Redesigning a minibinder against a viral tail protein

The target is a tail protein from a viral metagenome, possibly just one domain of it.

Target sequence: MSSFEIESTLTQDKTIEPSLPEAAGSAVTWTSPTSYSDPESAWINEANAYDGSTDTYASMSDWIPASDWGDYLYLIHAAILTSAIKFKAGQTFGDTIIDIDLYYGSAWHDLYQDDTTHATLIEVNIEEPTAVSVTQARIRFYSDDATAKGHIFELAFGLGGYRVEIESTLGIGD

Starting binder: QRRRKAPKNMTAAEFEARVEKGLRNYLVDYEEARGSSPEELRQLLDELADFEEYRAEMLEQLEERERQ

Here is the predicted structure of the unmutated complex.
Amino acid sequence: MSSFEIESTLTQDKTIEPSLPEAAGSAVTWTSPTSYSDPESAWINEANAYDGSTDTYASMSDWIPASDWGDYLYLIHAAILTSAIKFKAGQTFGDTIIDIDLYYGSAWHDLYQDDTTHATLIEVNIEEPTAVSVTQARIRFYSDDATAKGHIFELAFGLGGYRVEIESTLGIGD
Amino acid sequence: QRRRKAPKNMTAAEFEARVEKGLRNYLVDYEEARGSSPEELRQLLDELADFEEYRAEMLEQLEERERQ
Repeated sequence: MSSFEIESTLTQDKTIEPSLPEAAGSAVTWTSPTSYSDPESAWINEANAYDGSTDTYASMSDWIPASDWGDYLYLIHAAILTSAIKFKAGQTFGDTIIDIDLYYGSAWHDLYQDDTTHATLIEVNIEEPTAVSVTQARIRFYSDDATAKGHIFELAFGLGGYRVEIESTLGIGD
Repeated sequence: QRRRKAPKNMTAAEFEARVEKGLRNYLVDYEEARGSSPEELRQLLDELADFEEYRAEMLEQLEERERQ
């Protein structure tokens, strides 16, 4: 980080120590992807994943094969400093597992893999000591059922907030 | 468009059981969307129509395979 002035003055309250409940009055800044890639043509309405509406979704174009993963949807932005992701996903009919990875440091990194919770906004902190320069997120769904499709209503890149201690060492105690 | 192929290791009866479970999940999601999210509701209805076509295609293949 090249800007030291704020960081040096404010380190005092931005520690991840549990006792600092409001250590950063920093709001997370959320930024939507600007485009998508769907190399397997496995999705429809792809731009709904970042159009700012949490009531519309990108959807898989076909039903997930039993006991298998569907193909990825890639969501793209020019390199952006990121400390967290928020997403809202869902599924139609059968149960699924969602898998979300991020591209940074010239590699794909696991971010989140769990049962899909329908139409619920989830925020996930990136497990890195500082914000990372992300260019892509990719999303896929797993199903045992042969009766499921995955949905993605929204995904956004976030900077700031509770877990970005080093960037938010601006430490403005509230 | 992908070609739709029936599950390899599933009988028609097993597929229908999973369909029934999935329809119960769908009804819950449908009722929530109907109360609060008209845009989601439209997409869910479109997917139901696609699902009915998919289900028919899968059952035809599964039943054919079981006759052989």

All structures and binding outcomes here are computational predictions, and none has been measured.

The first mutant puts glutamate in place of the binder's Asp29 and threonine in place of Ser37. The pair is predicted to destabilize the complex severely. In the parent, the best design so far, Asp29 rests against the target's His118 and Ser37 hydrogen-bonds to its Asp55. The mutant has no reliable placement, leaving it unclear why such conservative mutations cost so much.

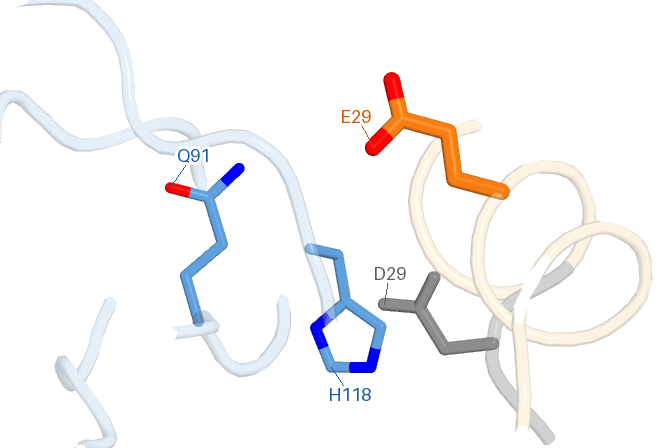
Glutamate at 29, overlaid on the parent's pose near Gln91 and His118, with the old side chain gray, the new one orange and target residues blue. In every panel, a dashed line is a polar contact in that particular model; the discussion ignores those that don't recur across predictions.

With valine in place of Leu44, in the binder's second helix, the computed verdict is destabilizing. Leu44's backbone hydrogen-bonds to the target's Tyr57, which valine only grazes, and the binder's Glu47 loses hydrogen bonds to Tyr57 and Thr92. Valine branches close to the backbone and may sit poorly in this helix.

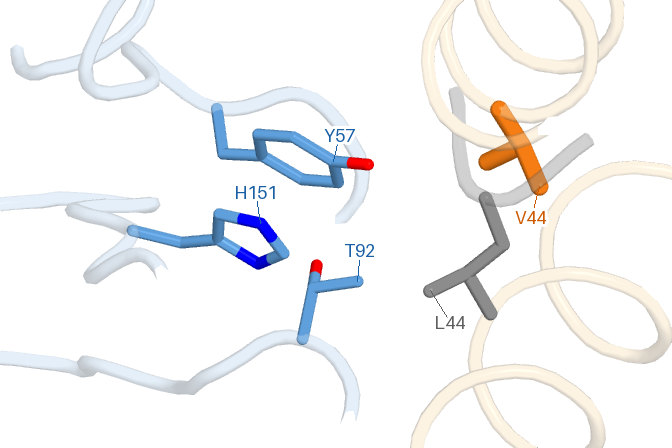
Valine at 44, with the target's Tyr57, Thr92 and His151.

Alanine in place of Arg4, in the binder's opening loop, improves predicted binding. Alanine gives up a salt bridge to the target's Asp62, but the binder's Arg2 takes it over, so Arg4 was perhaps dispensable. The contacts don't fully explain the gain. This mutant becomes the parent.

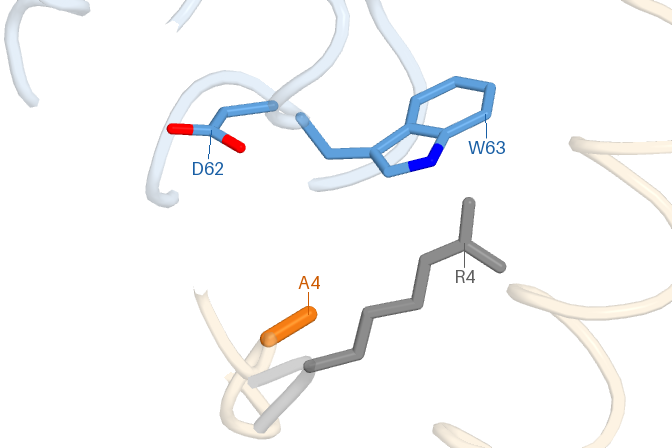
Alanine at 4, with the target's Asp62 and Trp63.

Were the binder to take asparagine in place of Asp50 and tryptophan in place of Phe51, a large loss of binding would be expected. Asp50 pairs with the target's Lys149 and hydrogen-bonds to Trp63, while Phe51 nestles against Trp63, Phe93 and Thr147. Lost charge or added bulk could be responsible, but the mutant's position is too uncertain to tell.

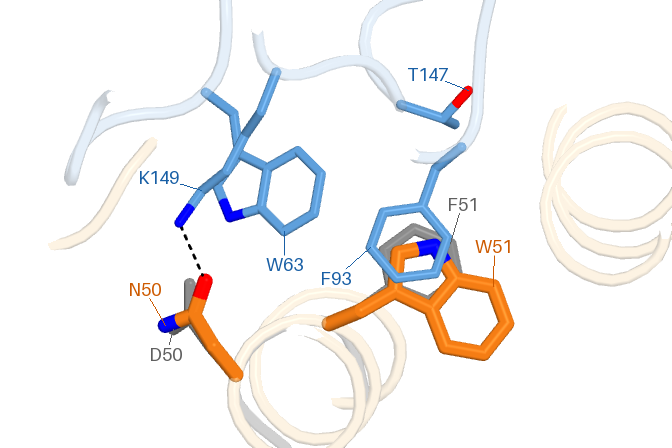
Asparagine at 50 and tryptophan at 51, with the target's Trp63, Phe93, Thr147 and Lys149.

Per the model, glutamine in place of Lys21 with isoleucine in place of Leu23 probably impairs recognition badly. In the binder's first helix, Lys21 forms a salt bridge with the target's Asp95 and Leu23 leans on Phe93. Glutamine lacks the charge and isoleucine changes the shape, though without a dependable modelled complex neither can be singled out.

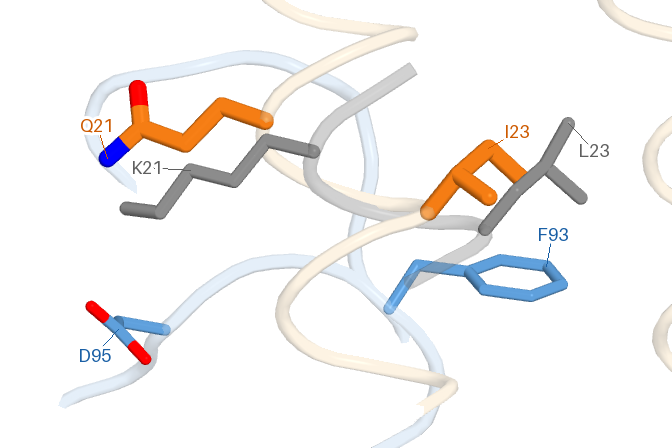
Glutamine at 21 and isoleucine at 23, with the target's Phe93 and Asp95.

The binder with glutamate in place of Met10, isoleucine in place of Arg18 and proline in place of Tyr26 is predicted to fall far short of the parent. Met10 has no lasting contact, but Arg18 grips the target's Asp145 and the backbone of Asp144, and Tyr26 lies against Phe93. No trustworthy arrangement emerges. Isoleucine cannot form a salt bridge and proline tends to break helices, so either may contribute.

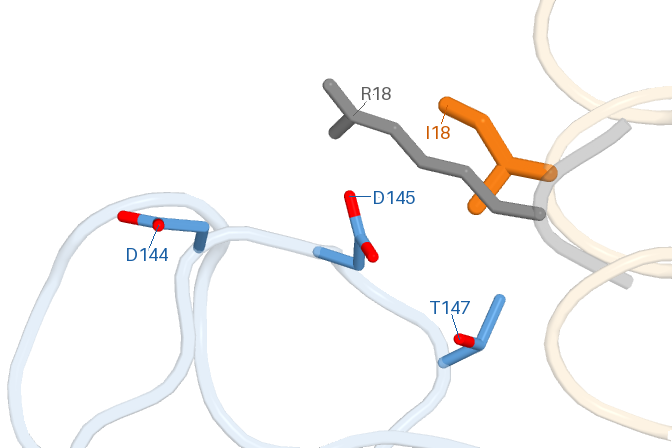
Isoleucine at 18, with the target's Asp144, Asp145 and Thr147.

Glutamine in place of Asp29, together with arginine in place of Glu40, stabilizes the modelled complex. Gln29 stays against the target's His118 and adds hydrogen bonds to Thr92 and the backbone of Gln91. Arg40 keeps glutamate's contact with Phe153, leaves Tyr57 and hydrogen-bonds to His118. Shedding negative charge plausibly suits this acidic target, although the credit cannot be divided. Both mutations carry forward.

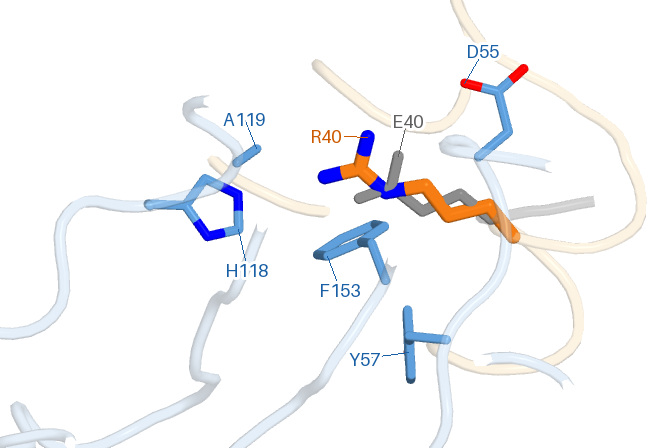
Arginine at 40, with the target's Asp55, Tyr57, His118 and Phe153.

Next come phenylalanine in place of Tyr26, aspartate in place of Glu39 and leucine in place of Phe51, and the computed verdict is stabilizing. Phe26 still meets the target's Phe93, and position 39 remains marginal beside Thr56. Leu51 keeps Trp63 and Phe93 but releases Thr147, which the binder's Tyr54 picks up, while Met10 reaches the target's Ala146. A smaller hydrophobic side chain may let its neighbors settle closer, but no mutation is isolated. All three join the parent.

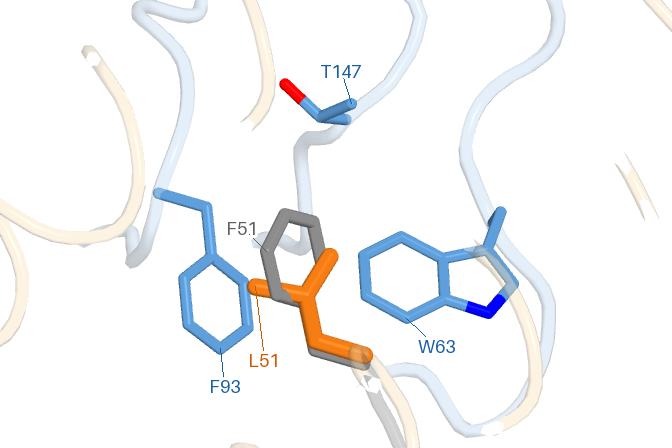
Leucine at 51, with the target's Trp63, Phe93 and Thr147.

Methionine in place of Phe15, glutamine in place of Gly22 and phenylalanine in place of Leu48 sharply weaken predicted binding. Gln22 gains a hydrogen bond to the target's Thr147, and Phe48 fits more closely against Phe93. However, Met15 largely loses the ring's hold on Ala146 and Thr147, and the binder's Met10 leaves Ala146. Loosening around that target loop may outweigh the additions.

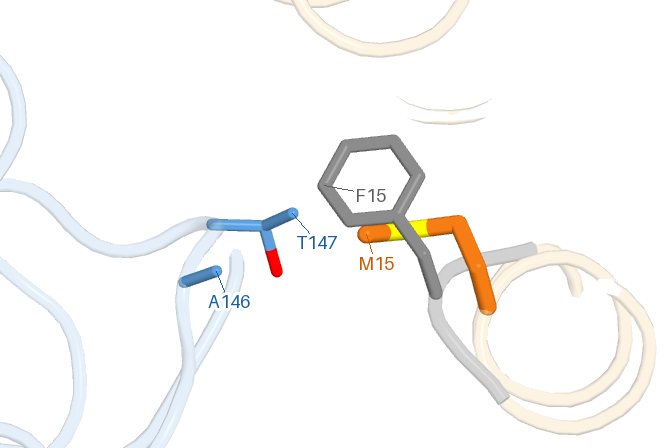
Methionine at 15, with the target's Ala146 and Thr147.

With lysine in place of Leu51 alone, the expected result is a large loss of binding. Lysine still lies against the target's Trp63 and Phe93 and even hydrogen-bonds to the backbone of Thr147. Partly burying a charge between those rings is probably costly. The binder's Met10 and Phe15 also lose Ala146, and Lys21 loses Asp95.

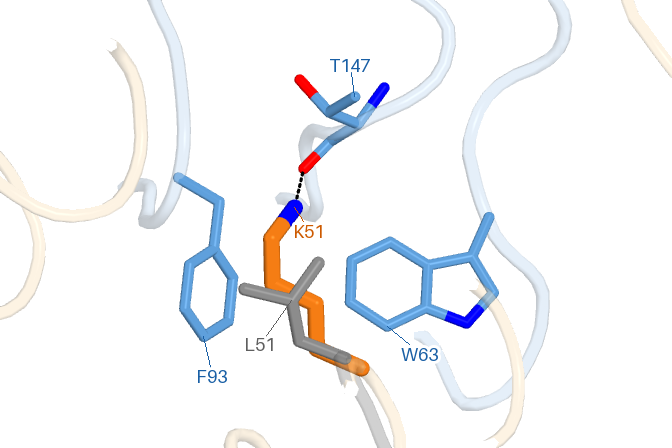
Lysine at 51, with the target's Trp63, Phe93 and Thr147.

Per the model, aspartate in place of Asn25 with tyrosine in place of Asp50 likely impairs recognition. Asn25 hydrogen-bonds to the backbone of the target's Phe93, whereas aspartate loses that bond and brings a negative charge close to Asp95. Tyr50 trades the salt bridge to Lys149 for glancing contact with the target's Ile44 and Trp63. Both mutations plausibly worsen the match of charges.

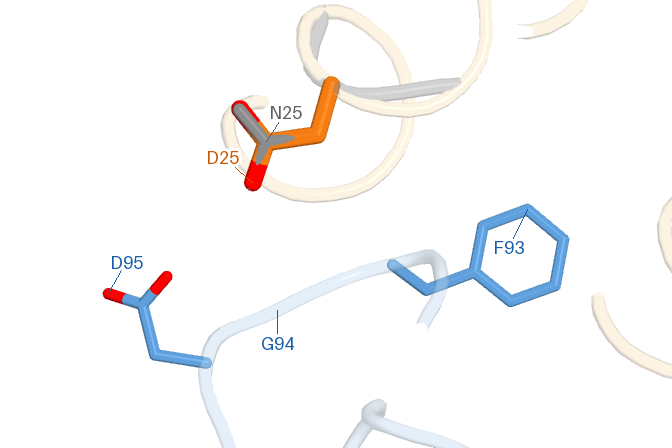
Aspartate at 25, with the target's Phe93, Gly94 and Asp95.

The binder with isoleucine in place of Met10 and methionine in place of Gln29 is predicted to underperform the parent. Ile10 no longer holds the target's Ala146. Met29 touches Gln91 and Thr92 but loses His118 and the hydrogen bond to Gln91's backbone, and the binder's Arg18 loses its salt bridge to Asp145. Reach at 10 and polarity at 29 may both matter.

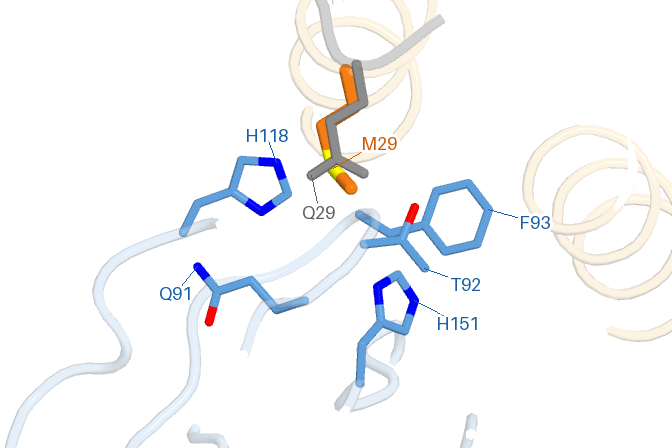
Methionine at 29, with the target's Gln91, Thr92 and His118.

Lysine in place of Gly22, valine in place of Leu48 and lysine in place of Leu51 greatly destabilize the predicted complex. Gly22 and Leu48 only skim the target's Phe93 in the parent, and the mutant cannot be placed with any certainty. Lys51 was already very costly alone, so this says little about its companions.

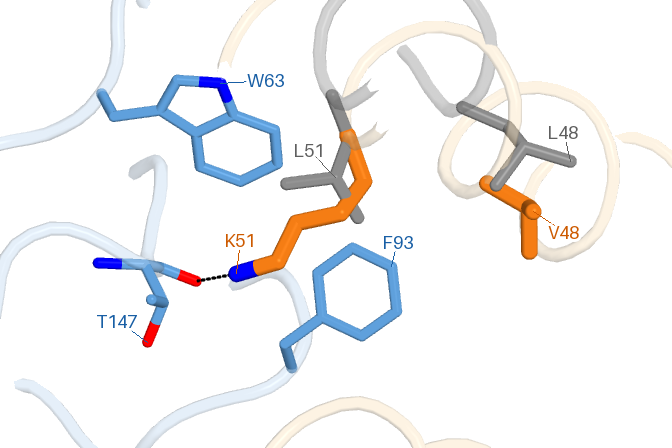
Valine at 48 and lysine at 51, with the target's Trp63, Phe93 and Thr147.

For phenylalanine in place of Pro7 with asparagine in place of Leu51, the computed verdict is strongly destabilizing. Phe7 keeps proline's contact with the target's Ala146 but loses Ala66. Asn51 still touches Trp63 and Phe93, yet a polar amide probably suits those rings poorly, echoing lysine. The loop mutation could share the blame.

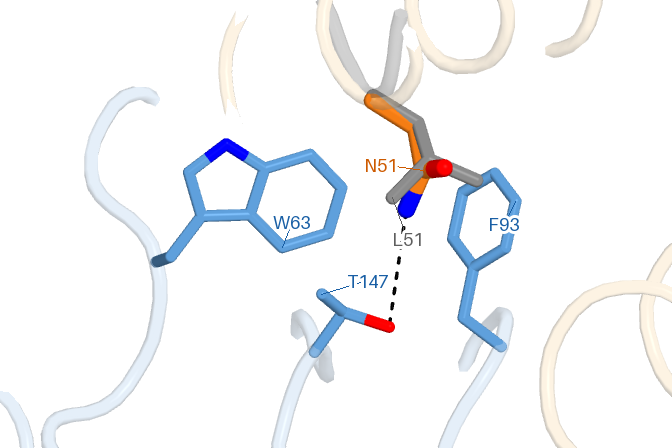
Asparagine at 51, with the target's Trp63, Phe93 and Thr147.

Glutamine in place of Leu44 leaves predicted binding about unchanged, and the parent keeps leucine. The backbone hydrogen bond to the target's Tyr57 fades, while the binder's Ser36 and Ser37 gain bonds to Asp55. Since valine lost the same bond and fared worse, the difference may be that glutamine, like leucine, is comfortable in a helix.

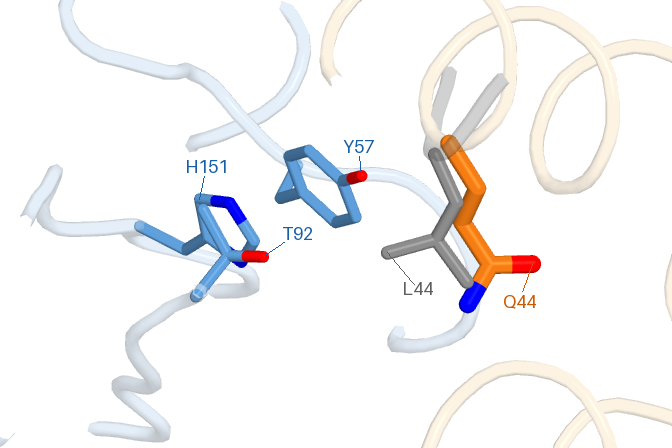
Glutamine at 44, with the target's Tyr57, Thr92 and His151.

Were the binder to take glutamine in place of Arg18, tyrosine in place of Asp50 and tryptophan in place of Leu51, predicted binding would drop steeply. Gln18 hydrogen-bonds to the backbone of the target's Ala146 but forfeits the salt bridge to Asp145, and Tyr50 forfeits the one to Lys149. Trp51 adds Thr147 to leucine's contacts, which apparently cannot compensate, and its bulk may itself be a burden.

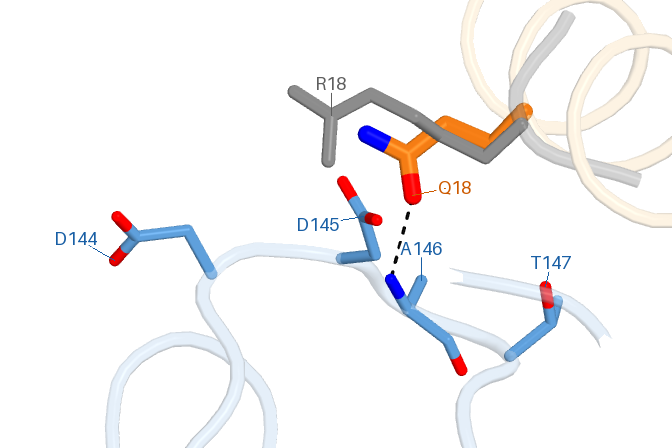
Glutamine at 18, with the target's Asp144, Asp145, Ala146 and Thr147.

The best design overall carries Ala4, Phe26, Gln29, Asp39, Arg40 and Leu51. It is predicted to bind far better than the starting binder, with a confidently modelled interface.

Final binder: QRRAKAPKNMTAAEFEARVEKGLRNFLVQYEEARGSSPDRLRQLLDELADLEEYRAEMLEQLEERERQ

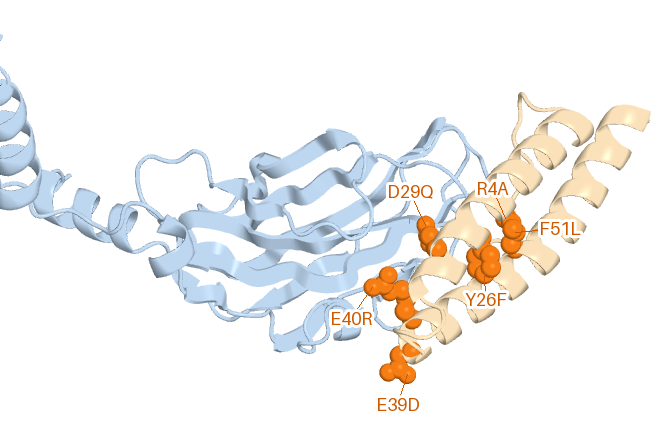
The final complex, with the target pale blue, the binder pale orange and the mutated side chains as orange spheres.

The predictions favor hydrophobic cover for the target's Trp63 and Phe93, supplied by the binder's Leu51, Phe26 and Tyr54, with Pro7, Met10 and Phe15 gathered around the target's Ala146. They favor positive side chains at binder positions 18 and 21, facing Asp145 and Asp95, and aspartate at 50, facing Lys149. Neutral amides at 25 and 29 bond to the target's backbone, Arg40 lies against Asp55 and Phe153, and Glu47 hydrogen-bonds to Tyr57 and His151.

The clearest things to avoid, each tested alone, are lysine at 51 and valine at 44. Mutations tested only in combination also argue against asparagine or tryptophan at 51, negative charge near the target's Asp95, proline within a helix, and giving up the salt bridges at 18, 21 or 50.